Nanobody swaps against a Sel1 repeat family protein from Jiella

Target sequence: MDIQGFLASVENGGAYVEADLLVDLGMRAALGRDGGVDLVSAHMYFNLADRKGAAGAAVYRQDVAQQMTRAEIVQALKAARHWLSLH

Starting nanobody (VHH): QVQLQESGGGLVQAGGSLRLSCAASGSILSGYNAGWYRQAPGKQRELVAAIMPLDITEYANSVKGRFTISRDNAANTVYLQMNSLKPEDTAVYYCNVPARRGDDPPRIYWGQGTQVTVSS

The site on this Sel1 repeat protein was mostly helical. It combined nonpolar residues (Met27, Ala30, Leu31, Val37, Leu39) with a more polar stretch from Val59 to Glu72. Numbering is sequential along each chain, not an antibody scheme, and every swap is in the nanobody. Both the structures and the effects on binding were computed, and none was tested experimentally.

Trial 1. The N33D form was predicted to perform worse than the starting design. In CDR1, Asn33 had hydrogen bonded to the target's Gln67 and Ala30 backbone while resting on Leu31. The variant could not be placed reliably, perhaps because aspartate loses the amide donor and puts charge beside a leucine.

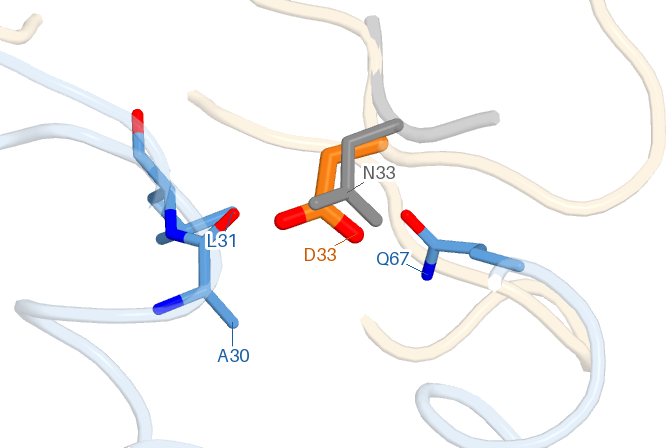
N33D overlaid on the earlier pose by target Ala30, Leu31 and Gln67, with the old side chain gray, the new one orange and target residues blue. Here and below, any dashes link polar atoms that lie close in one sampled model; only those that persist from model to model count as bonds in the text.

Trial 2. With P53R/R100K, the modeled grip loosened. Pro53 in CDR2 had sat against target Asp63 and Gln67. Arg100 in CDR3 had touched target Thr69, bonded to the Gln67 backbone and formed a salt bridge with Glu72. Lysine keeps the charge but offers fewer hydrogen bonds, though with no dependable pose either swap could have been responsible.

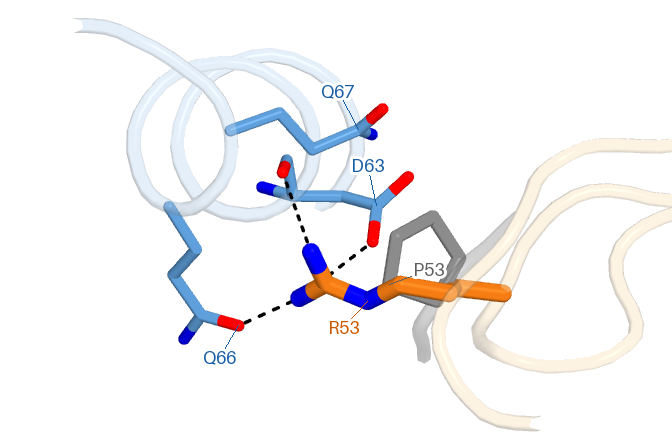
P53R with target Asp63, Gln66 and Gln67.

Trial 3. M52Y/L54H weakened the predicted hold. In CDR2, Met52 had lain against target Met27 and Asp63, and Leu54 against Asp63 and Gln66. The binding mode became uncertain, possibly because rigid rings fitted poorly where aliphatic chains had been.

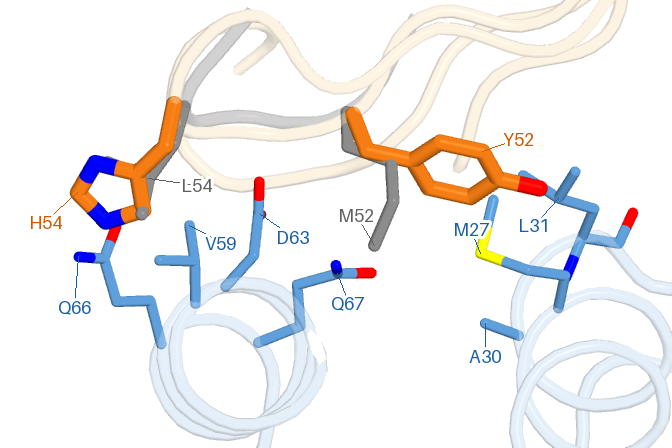
M52Y/L54H overlaid on the earlier pose near target Met27, Asp63 and Gln66.

Trial 4. Honestly, I56F/P98Y looked like a step backward in the model. Ile56 in CDR2 had nestled against target Val59, Tyr60 and Asp63, and Pro98 in CDR3 against Val37. No convincing complex emerged, and either aromatic may have been too bulky.

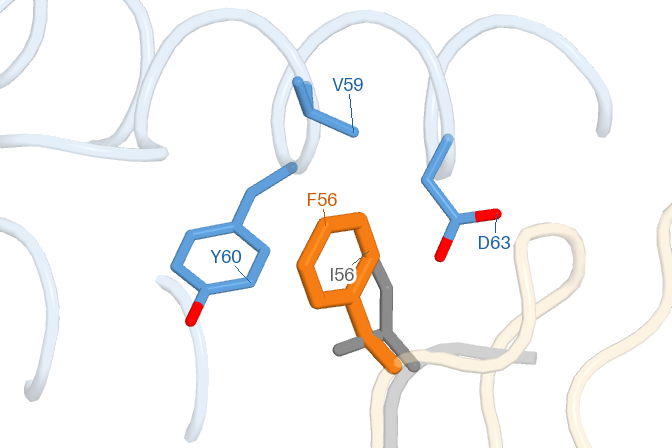
I56F with target Val59, Tyr60 and Asp63.

Trial 5. For L54I/P106A, computed binding was diminished. Besides its packing, Leu54 had made a backbone hydrogen bond to target Asp63, and Pro106 in CDR3 had touched Leu39. The pose was unresolved. Isoleucine's branch near the backbone or alanine's smaller surface might explain the loss.

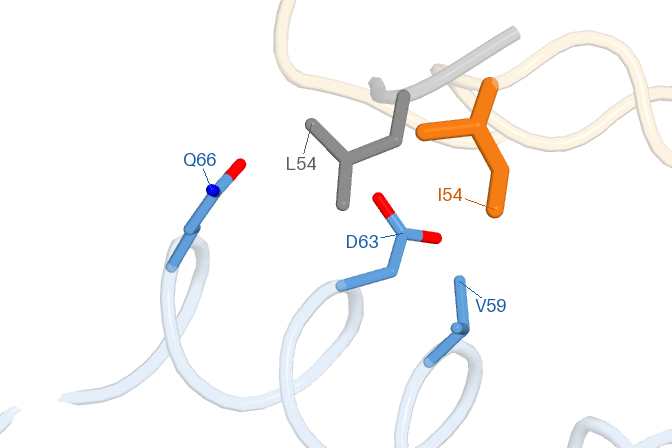
L54I with target Val59, Asp63 and Gln66.

Trial 6. In the I56L/E58L variant, predicted binding was weaker than in the starting design. Glu58 in CDR2 had lain against target Met27 and Leu31, so leucine was chemically plausible there. But the other swap reshaped the side chain facing target Val59 and Tyr60, and without a trustworthy pose the cause stayed unclear.

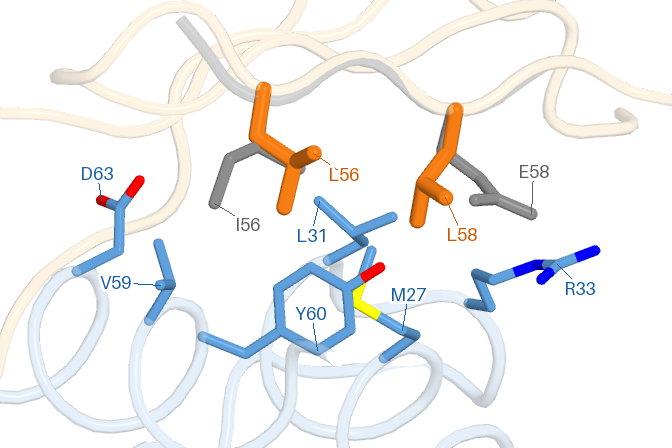
I56L/E58L overlaid on the earlier pose near target Met27, Leu31, Val59 and Tyr60.

Trial 7. The Y32D/P53K form was expected to perform worse than the starting design. Tyr32 in CDR1 and Pro53 had both leaned on target Gln67. The model found no settled arrangement, perhaps because charges had replaced two packing rings.

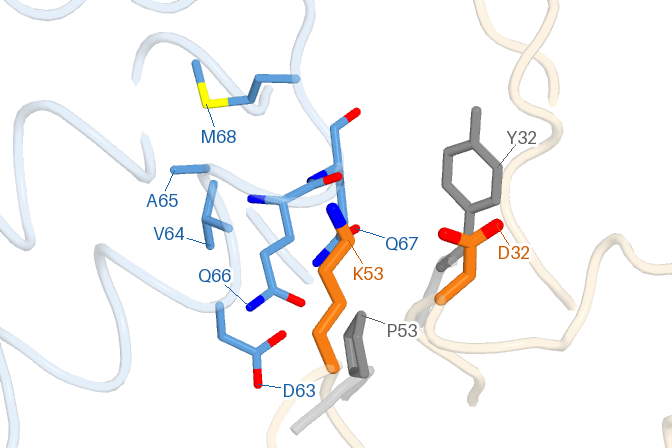
Y32D/P53K overlaid on the earlier pose near target Asp63 and Gln67.

Trial 8. The computed grip of M52R/L54M slackened, and its placement was uncertain. Arginine might have paired with target Asp63, but it also brought charge to where Met52 had met target Met27. The cost of changing Leu54 could not be separated out.

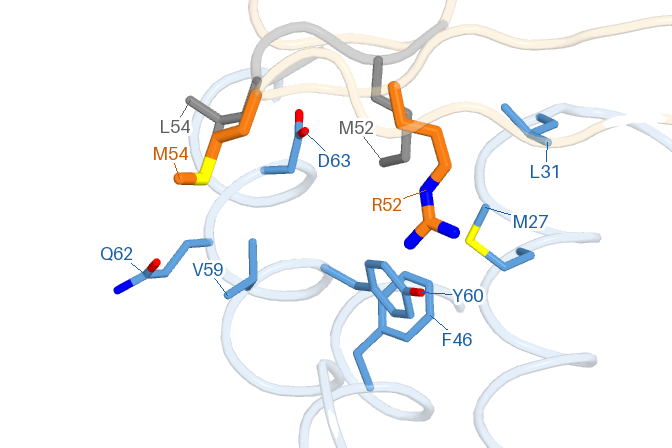
M52R/L54M overlaid on the earlier pose near target Met27, Gln62 and Asp63.

Trial 9. A50R/P53I loosened the predicted hold. Ala50 in CDR2 had fitted against target Leu31, probably leaving little room for arginine. No reliable complex resulted, so this said little about isoleucine at 53 alone. The starting sequence was still the best design so far.

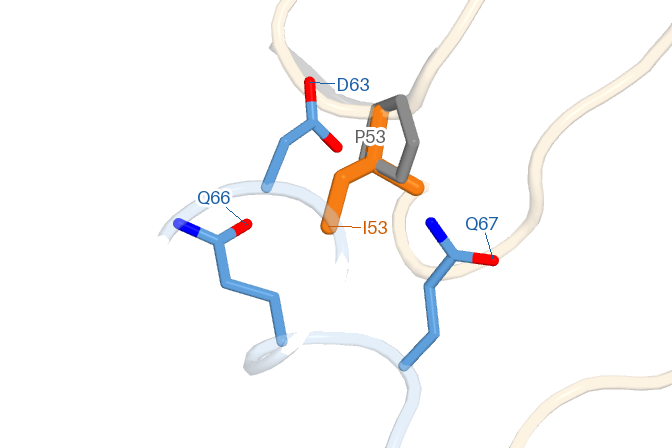
P53I overlaid on the earlier pose by target Asp63, Gln66 and Gln67.

Trial 10. P53V/A99V looked like a large improvement in the model and was carried forward. Val53 kept the contact with target Gln67 and made a backbone hydrogen bond to Asp63, plausibly through the NH that proline lacks. Position 99 in CDR3 had no steady contact before or after, though it could have helped indirectly. The nanobody's Pro106 also reached target Val37, while its Tyr32 left Gln67 and its Tyr37 and Glu58 lost their contacts with Leu31.

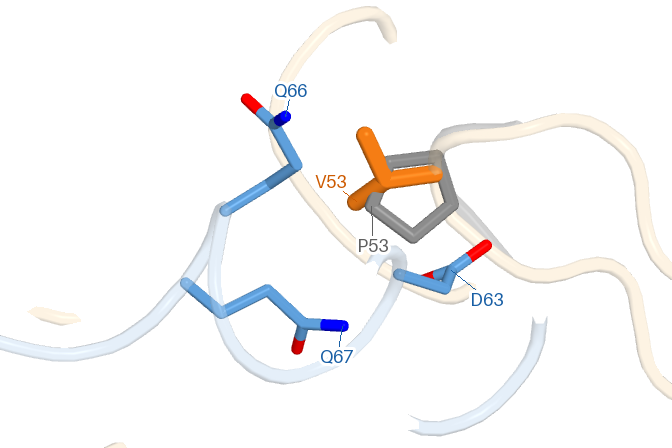
P53V with target Asp63, Gln66 and Gln67.

Trial 11. With P98I, predicted binding was enhanced, and the swap was kept. Proline had touched only target Val37, whereas isoleucine spanned both Val37 and Leu31. The nanobody's Asn33 lost both hydrogen bonds, so fuller coverage of this nonpolar patch apparently outweighed them.

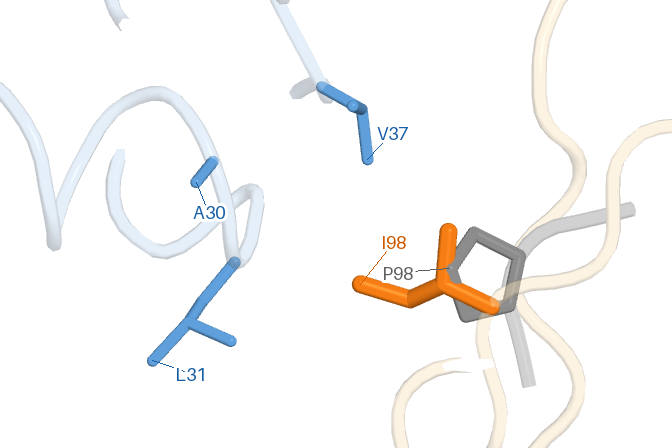
P98I with target Ala30, Leu31 and Val37.

Trial 12. In the N33T/P106V variant, modeled binding was stronger than in the best design so far, and both swaps stayed. Thr33 only grazed the target, as Asn33 had by then, and Val106 covered target Val37 and Leu39 as proline had. The gains came elsewhere: Ile98 made a backbone hydrogen bond to target Gln67, and Arg100 settled against that same residue. CDR3 may have seated better, but neither swap could be credited alone.

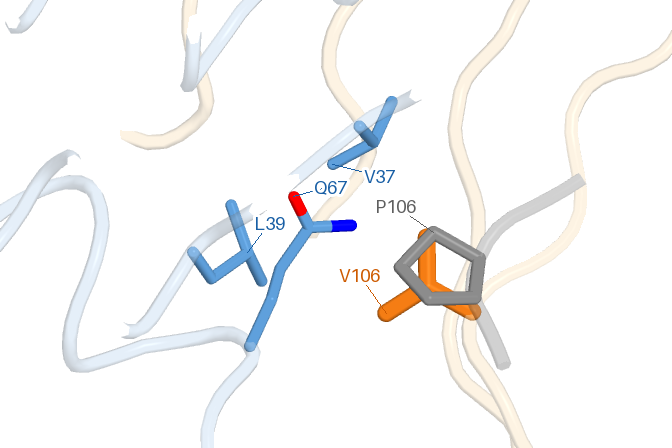
P106V with target Val37, Leu39 and Gln67.

Trial 13. The G31H form was predicted to perform on a par with the best design so far and was not kept. This CDR1 position bonded to target Gln67 through its backbone either way, which probably made the side chain unimportant.

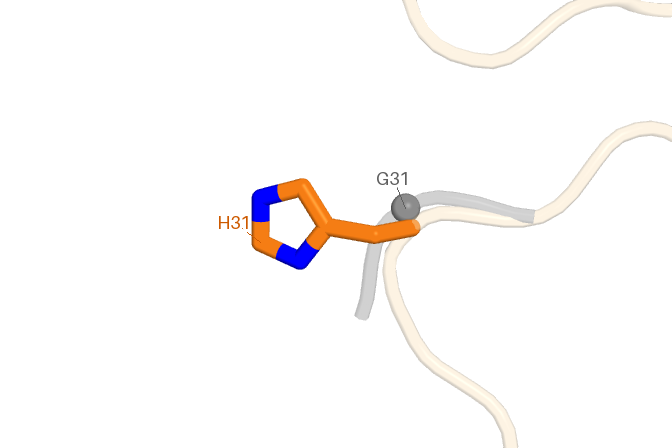
Close-up of G31H, with no target residue near enough to draw.

Trial 14. The expected grip of V53A/R100Y loosened sharply, leaving no credible pose. Alanine trimmed a side chain that had come to rest on target Gln66 and Gln67, and tyrosine could not replace Arg100's salt bridge to target Glu72. Either loss could have mattered.

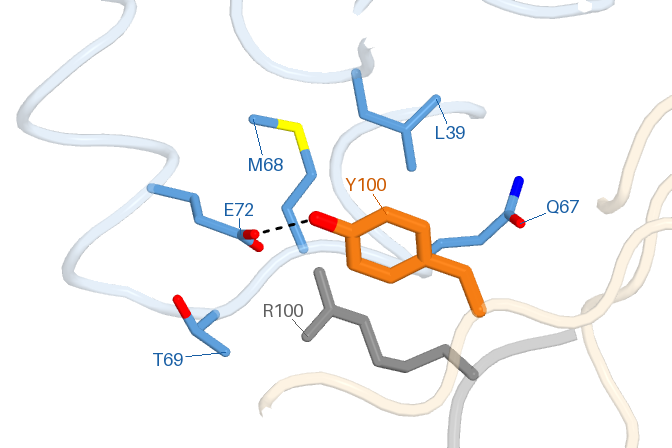
R100Y with target Leu39, Gln67, Met68, Thr69 and Glu72.

Trial 15. D103S left the predicted hold about as it was and was not adopted. Asp103 in CDR3 had rested on target Thr69, which serine only brushed, suggesting that this contact was worth little.

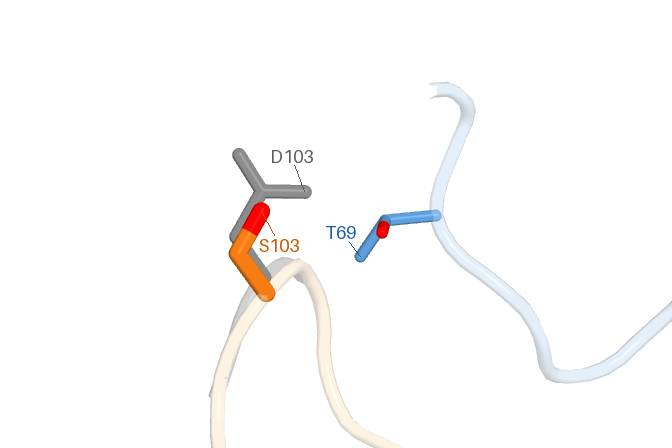
D103S with target Thr69.

Trial 16. Honestly, D55H/V99I looked like a wash in the model and was dropped. Position 55 in CDR2 only skimmed target Asp63 before and after, and position 99 likewise skimmed Gln67. The nanobody's Ile108 lost contact with target Val37 at no evident net cost.

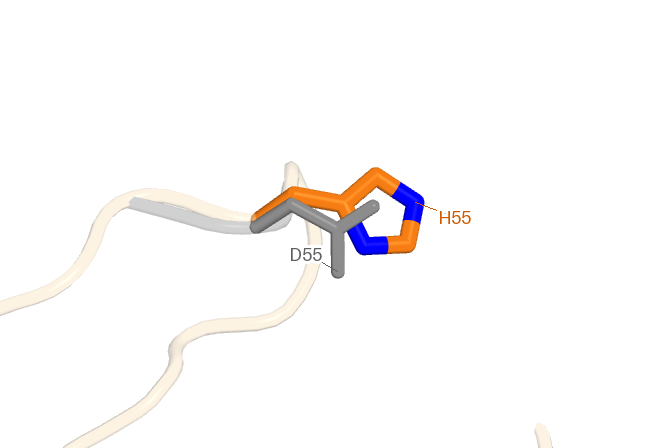
Close-up of D55H, with no target residue near enough to draw.

Trial 17. For M52R/I108W, computed binding was greatly diminished, with no dependable placement. As in trial 8, arginine replaced the methionine facing target Met27, which hinted that charge was unwelcome there. Tryptophan may also have crowded target Val37, where Ile108 in CDR3 had sat.

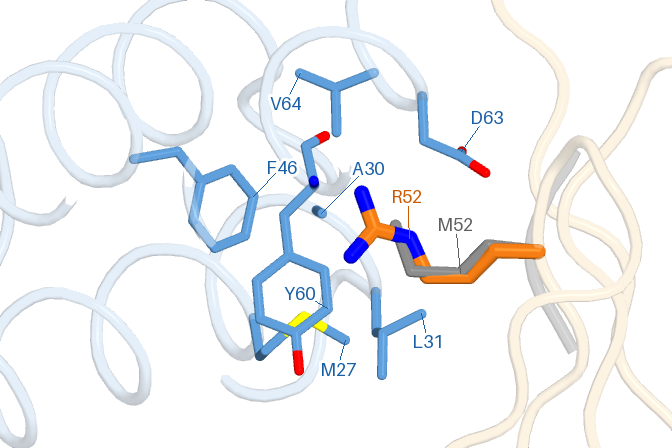
M52R overlaid on the earlier pose near target Met27, Leu31 and Asp63.

The best design overall came from trial 12 and carried N33T/P53V/P98I/A99V/P106V. It had a confidently modeled interface and was predicted to bind far better than the start.

Final nanobody: QVQLQESGGGLVQAGGSLRLSCAASGSILSGYTAGWYRQAPGKQRELVAAIMVLDITEYANSVKGRFTISRDNAANTVYLQMNSLKPEDTAVYYCNVIVRRGDDPVRIYWGQGTQVTVSS

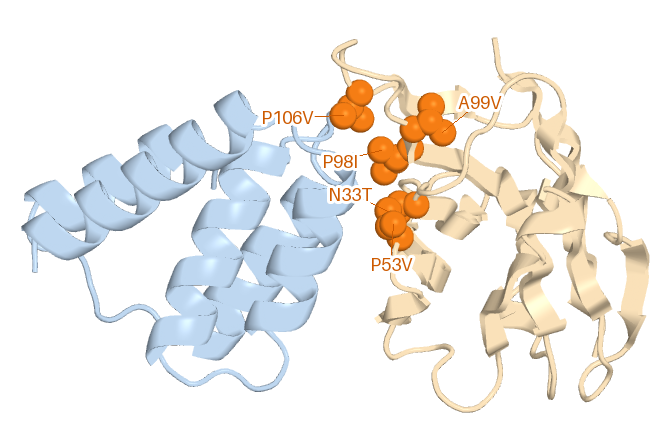
The final complex, with the target pale blue, the nanobody pale orange and side chains changed from the start as orange spheres.

The predictions favored medium-sized aliphatic side chains over the target's Leu31, Val37 and Leu39. Ile98 had the clearest support, with Val106 and Ile108 alongside it and a small Ala50 against Leu31. Along the target's Val59 to Gln67 helix, they favored Met52, Val53, Leu54 and Ile56, with backbone hydrogen bonds from 53 and 54 to Asp63. Target Gln67 was a hub for hydrogen bonds from the nanobody's Gly31, Ile98 and Arg100, and Arg100 also supplied the positive charge for Glu72.

Positions 31, 55, 99 and 103 tolerated the swaps tried. The predictions argued against aspartate at 33 in the starting design, added charge at 32, 50, 52 or 53, aromatic rings at 52, 54, 56, 98 or 108, and replacing Arg100. Even conservative swaps at 54 and 56 appeared in poorer variants. Apart from N33D, these warnings came from paired swaps, so they are tentative for any one position.